# Minibinder variants against Cmr5

The target is the CRISPR type III-B/RAMP module-associated protein Cmr5, from a Euryarchaeota archaeon.

Target sequence: MGTTSKAIEMIDEVKKIMKIIDGNKDINKDIEESVLARIRSFPSMLQSSGLAPSLAYLLSKSDNNSYEKLWRGEKPSGKKKEELGYTIYLYVVVKFIKNEFGYEVEKWEDLIKFLREMDESKENSGVIHQFLLEFLTEFKKIGEATLEG

Starting binder: SLKEARRLKSKALSARLDAIAIKFKMINNGAPEKYISDAEDRLDDIFDLIKMIDVAKASDLPGLNQMYIGYAAQVKDHQAKLDAL

All structures are computed, and every effect on binding is predicted from an interface score, not measured.

## Contacts along binder helices 1 and 2

The first variant combines p.Leu17Val, p.Asp44Met and p.Lys51Leu, and is far inferior to the starting design by the score. Originally, binder Leu17 rests against target Leu115 and Arg116, Asp44 forms a salt bridge with target Lys61, and Lys51 has no consistent partner. The variant cannot be placed reliably, perhaps because valine has less reach and methionine lacks the charge.

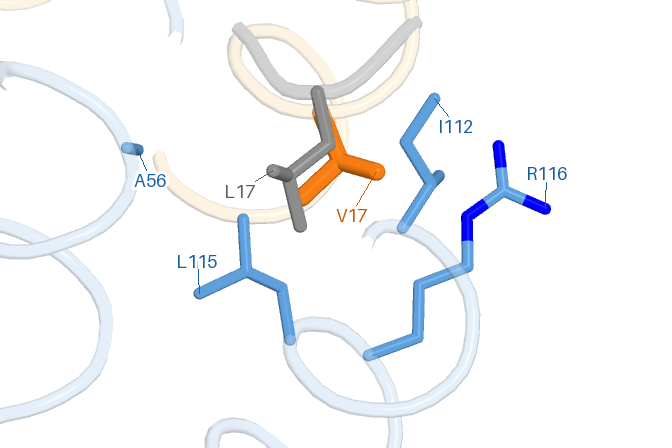
The p.Leu17Val site with target Leu115 and Arg116, showing the old side chain in gray, the new in orange and target residues in blue. Each close-up shows one of several predicted models, with close polar atoms joined by dashes; the description keeps to bonds found in a majority of the models.

With p.Asn28Leu and p.Lys51Arg, the design is far superior by the score. On helix 1, Asn28 grazes target Asn64 and Asn65, whereas leucine grazes Asn64 and Trp108. On helix 2, arginine now brushes target Met45, Ser48 and Ser49. Binder Ile20 and Phe24 also gain packing against target Leu59, and Lys25 against Trp108. Closer seating on these nonpolar residues may explain the gain, though neither mutation is tested alone. Both carry forward in the best design so far.

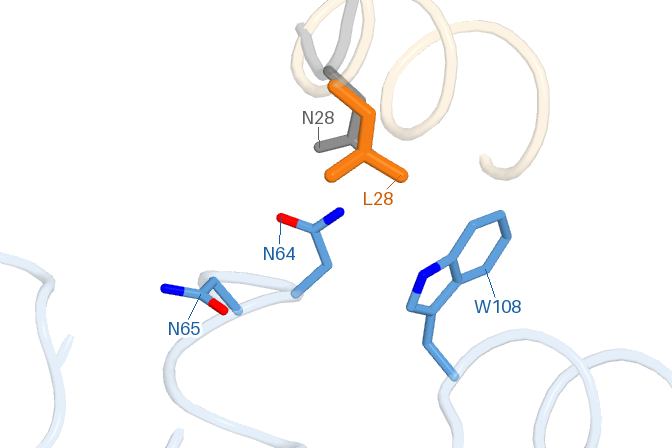
The p.Asn28Leu site with target Asn64, Asn65 and Trp108.

Adding p.Arg6Lys and p.Ile27Phe gives a far inferior score. Binder Arg6 sits near the like-charged target Lys122, and lysine keeps that charge. Ile27 only skims target Asn64. The new binding arrangement is uncertain, and these marginal contacts do not explain the decline.

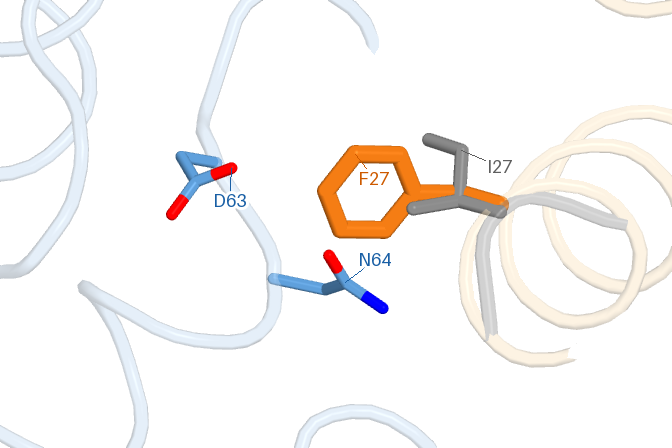
The p.Ile27Phe variant overlaid on the earlier pose, with target Asp63 and Asn64.

The score ranks p.Met26Phe with p.Asp77Gly, on helices 1 and 3, far inferior to the best design so far. Neither position touches the target consistently, before or after. Yet binder Phe24 loses target Leu59, and Lys25 loses target Trp108. The effect is presumably indirect, through a bulkier ring or a helix-loosening glycine.

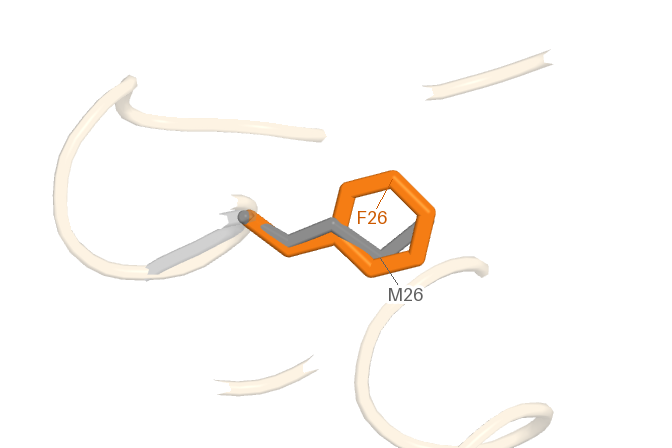
The p.Met26Phe site, with no target residue close enough to draw.

Next, p.Ser10Thr and p.Phe47Leu together prove far inferior by the score. Binder Ser10 hydrogen-bonds to target Asp119, while Phe47 lies against target Met45 and Tyr57. The model finds no dependable placement. Threonine keeps a hydroxyl but adds a branch, and leucine gives up a flat ring that may suit those sulfur-bearing and aromatic neighbors.

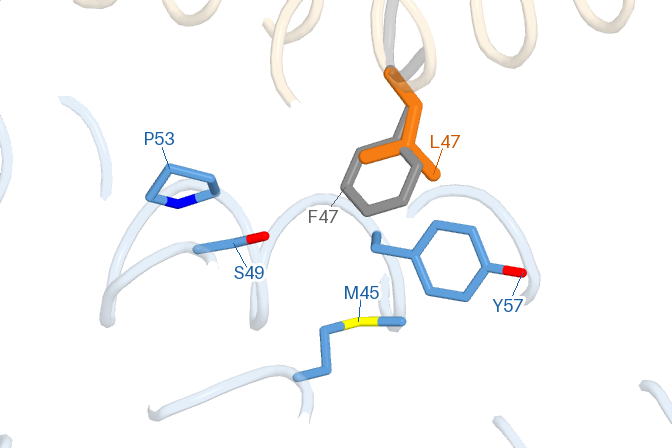
The p.Phe47Leu variant overlaid on the earlier pose, with target Met45 and Tyr57.

A variant carrying p.Lys9Met, p.Leu43Met and p.Arg51Leu is far inferior by the score. Binder Lys9 donates a hydrogen bond to the backbone of target Ser49, Arg51 lies lightly on the same region, and Leu43 grazes target Ser60. Removing polar side chains around Ser49 may be why the predicted complex becomes unreliable.

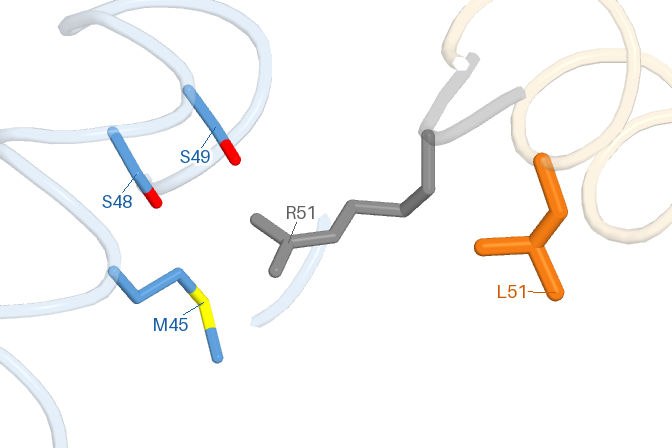
The p.Arg51Leu site with target Met45, Ser48 and Ser49.

For p.Lys25Tyr with p.Phe47Met, the score is far inferior. The flexible chain of binder Lys25, which lies on target Trp108, becomes a rigid ring, while the ring against target Met45 and Tyr57 becomes a flexible chain. Either could spoil the fit, but the modelled position is too doubtful to tell.

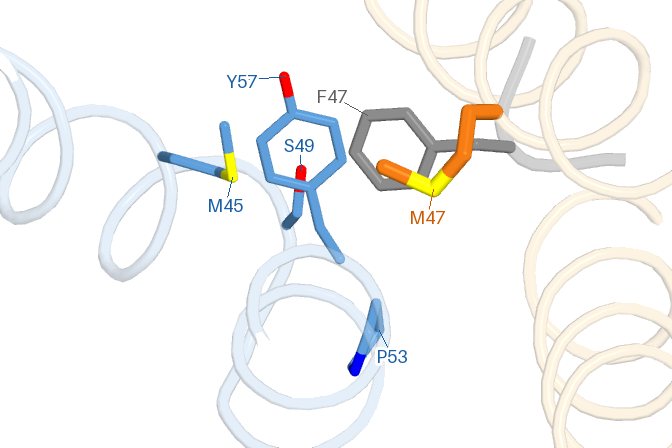
The p.Phe47Met site with target Met45 and Tyr57.

## The helix 1 face and neighboring helix 2 sites

Combining p.Leu13Phe and p.Ile20Met yields a design far inferior by the score. Binder Leu13 fits against target Ala52, Pro53 and Asp119, and Ile20 nestles among target Ala56, Leu59, Ser60 and Ile112. Both replacements are hydrophobic, yet no trustworthy arrangement emerges, suggesting that shape matters at one or both sites.

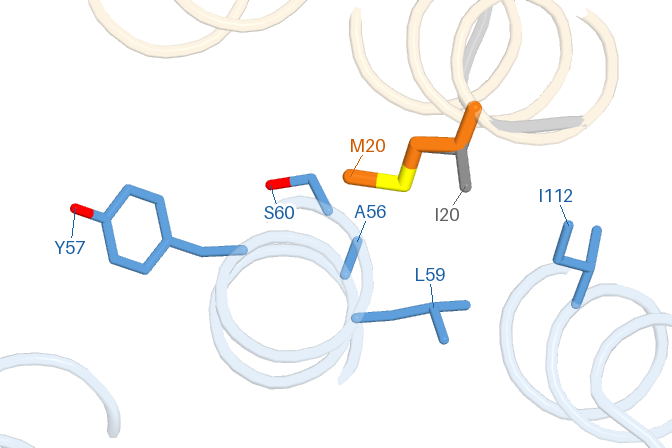
The p.Ile20Met variant overlaid on the earlier pose, with target Ala56, Leu59, Ser60 and Ile112.

Together, p.Lys23Glu, p.Phe24Leu and p.Asp54Glu rank far inferior by the score. Binder Lys23 hydrogen-bonds to the backbone of target Ser60, Phe24 covers target Leu59, Asn64 and Trp108, and Asp54 skims target Ser48 and Ser49. The variant's placement is uncertain. Glutamate cannot donate lysine's bond, and leucine offers less surface than phenylalanine, so either loss could contribute.

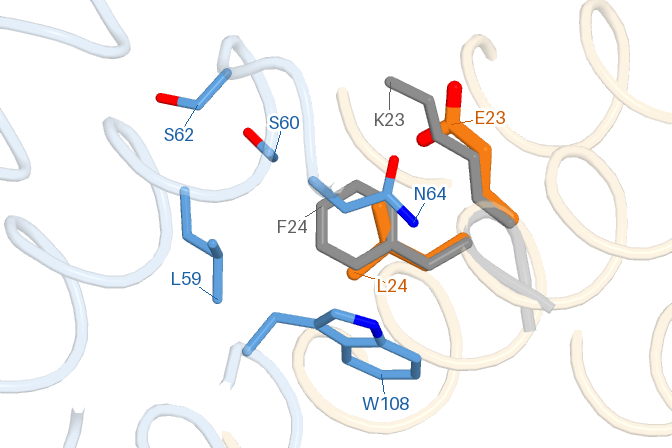
The variant with p.Phe24Leu and p.Lys23Glu overlaid on the earlier pose, with target Leu59, Ser60, Asn64 and Trp108.

By the score, p.Leu17Met with p.Phe47Arg is far inferior to the best design so far. Methionine reshapes the contact with target Leu115 and Arg116, while arginine brings charge to the largely nonpolar site at target Met45 and Tyr57. Either may account for the lack of a credible binding position.

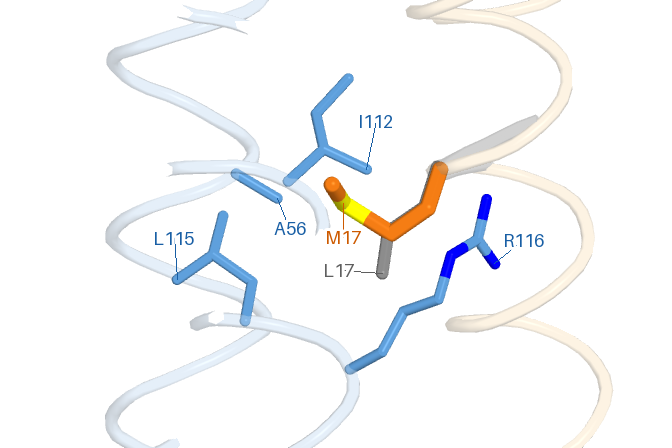
The p.Leu17Met variant overlaid on the earlier pose, with target Leu115 and Arg116.

Introducing p.Lys9Ile, p.Asp44Trp and p.Arg51Glu makes the score far inferior. Isoleucine cannot make lysine's bond to target Ser49, tryptophan cannot form a salt bridge with target Lys61, and glutamate reverses the charge beside target Ser48 and Ser49. With the complex poorly defined, these possible costs cannot be separated.

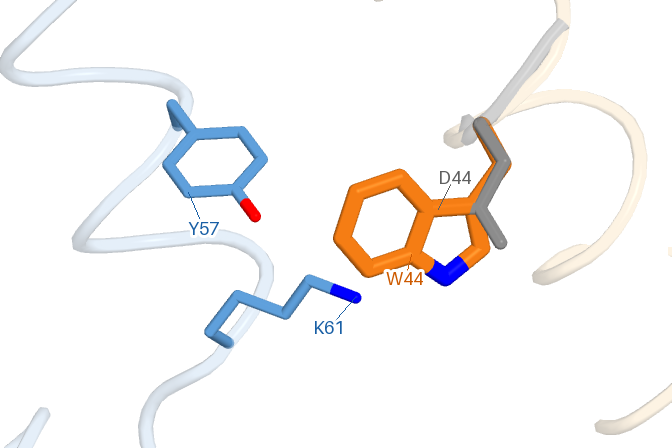
The p.Asp44Trp variant overlaid on the earlier pose, with target Tyr57 and Lys61.

The pair p.Leu13His and p.Ala21Gly comes out far inferior by the score, and its docking is doubtful. Histidine puts a ring where leucine meets target Ala52, Pro53 and Asp119. Glycine removes the methyl group resting on target Trp108 and may also weaken the binder's helix.

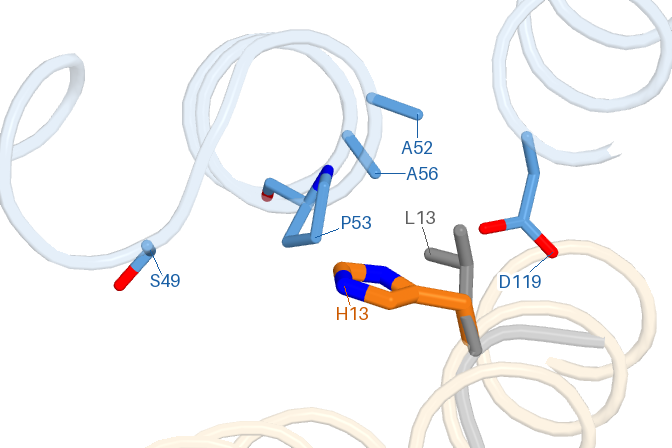
The p.Leu13His variant overlaid on the earlier pose, with target Ala52, Pro53 and Asp119.

With p.Arg16Lys, p.Ile20Leu and p.Phe47Lys, the result is far inferior by the score. Binder Arg16 hydrogen-bonds to target Ser60 and the Ala56 backbone, which shorter lysine might not reach. Leucine shifts the branching beside target Leu59 and Ile112, and Lys47 removes the ring beside target Tyr57. The model offers no secure placement to distinguish these explanations.

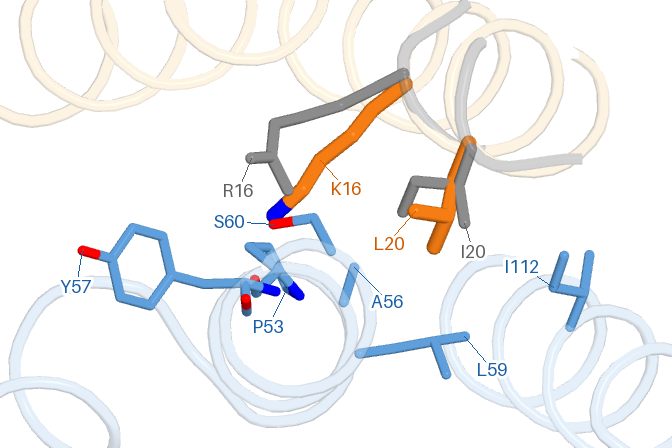
The variant with p.Ile20Leu and p.Arg16Lys overlaid on the earlier pose, with target Ala56, Leu59, Ser60 and Ile112.

The combination of p.Ser14Pro, p.Asp44Glu and p.Arg51Tyr scores as far inferior, with an unresolved binding arrangement. Binder Ser14 only grazes target Arg116, but proline could distort helix 1. Glutamate keeps the charge facing target Lys61 at a different length, while tyrosine removes the charge near target Ser49.

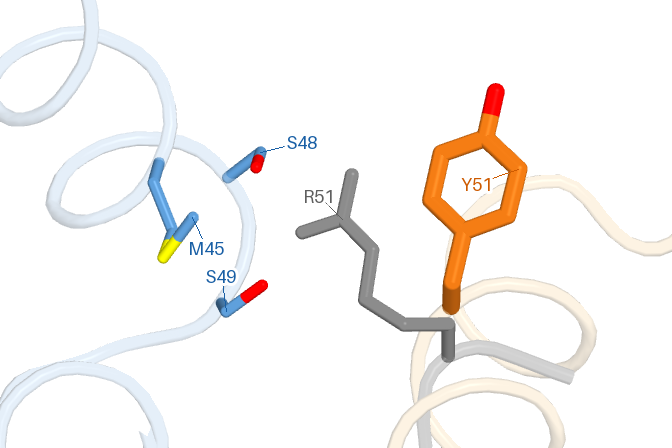
The p.Arg51Tyr site with target Met45, Ser48 and Ser49.

## Around target Ala56 and Asp119

A variant with p.Ala12Val, p.Arg16Phe and p.Arg42Thr is superior by the score. Positions 12 and 42 have no lasting target contact in either form. Phe16 trades arginine's hydrogen bonds for packing against target Ala56, Tyr57 and Ser60. Binder Leu28 also settles onto target Trp108, and Asp54 gains a hydrogen bond to target Ser49. The ring plausibly suits this surface, although its contribution is not isolated. All three mutations join the best design so far.

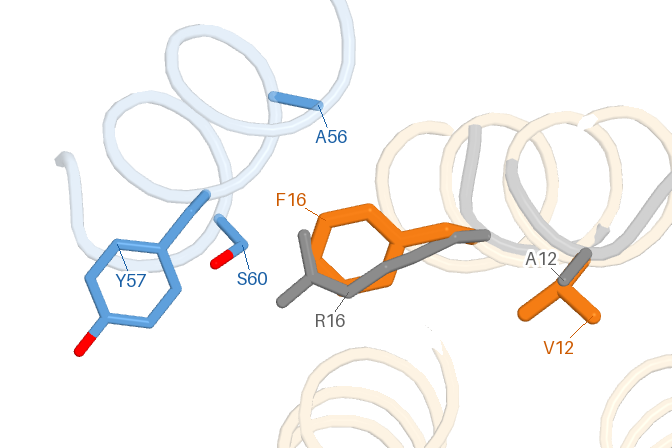
The p.Arg16Phe and p.Ala12Val sites with target Ala56, Tyr57 and Ser60.

Against that design, p.Ser10His, p.Leu17Trp and p.Phe47Ile are far inferior by the score. Large rings replace the serine bonded to target Asp119 and the leucine against target Leu115 and Arg116, while the ring beside target Met45 and Tyr57 disappears. Crowding or lost packing may explain why no convincing complex is predicted.

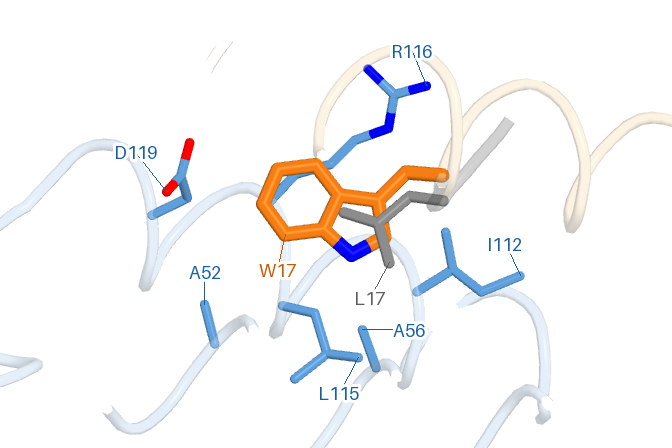
The p.Leu17Trp site with target Ile112, Leu115 and Arg116.

The score finds p.Ser10Asn with p.Leu13Gln roughly equivalent to the best design so far. Asn10 loses serine's hydrogen bond to target Asp119, but Gln13 makes one, still packing against target Pro53 and Asp119 while losing Ala52. The new bond may offset those losses. Neither mutation is kept.

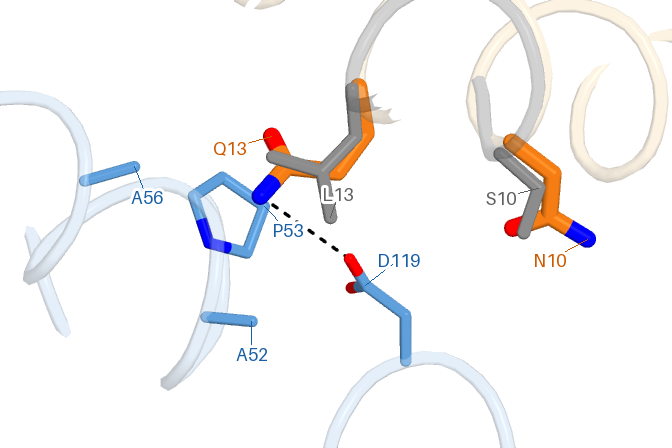
The p.Leu13Gln and p.Ser10Asn sites with target Ala52, Pro53 and Asp119.

## What the target wants

The overall best design carries p.Ala12Val, p.Arg16Phe, p.Asn28Leu, p.Arg42Thr and p.Lys51Arg. It is far superior to the start by the score, and its interface is confidently predicted.

Final binder: SLKEARRLKSKVLSAFLDAIAIKFKMILNGAPEKYISDAEDTLDDIFDLIRMIDVAKASDLPGLNQMYIGYAAQVKDHQAKLDAL

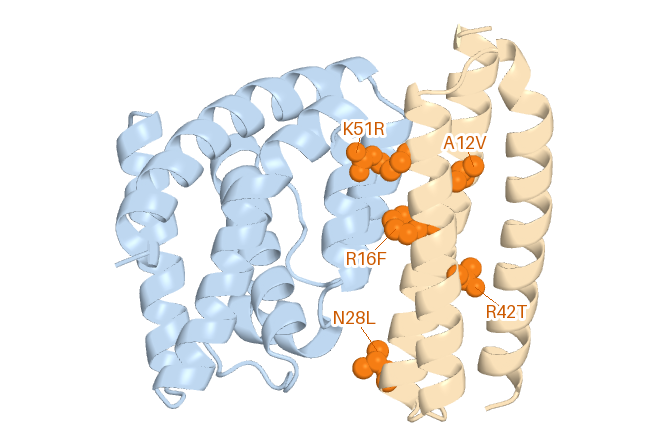
The final complex, with the target pale blue, the binder pale orange and side chains that differ from the start as orange spheres.

The predictions favor a closely fitted, largely nonpolar face on binder helix 1. Leu13 meets target Ala52 and Pro53, Phe16 covers target Ala56 and Tyr57, Leu17 meets target Leu115, and Ile20 fits beside target Leu59 and Ile112. Binder Ala21, Phe24, Lys25 and Leu28 gather around target Trp108. On helix 2, aromatic Phe47 covers target Met45 and Tyr57.

Around this face, the predictions favor matched polar partners. Binder Asp18 and Asp44 pair with target Arg116 and Lys61. Binder Lys9, Arg51 and Asp54 hydrogen-bond to target Ser49, and Lys23 to the target Ser60 backbone. Target Asp119 accepts a bond from Ser10, or from Gln13 in a comparable variant. Binder Glu40 remains near the like-charged target Glu83, an untested mismatch.

The predictions disfavor variants that replace Leu17, Ile20, Asp44 or Phe47, even conservatively, put a ring at position 13, or bring glycine or proline into the helices. Because mutations always come in groups, these warnings describe patterns rather than the effect of any single change.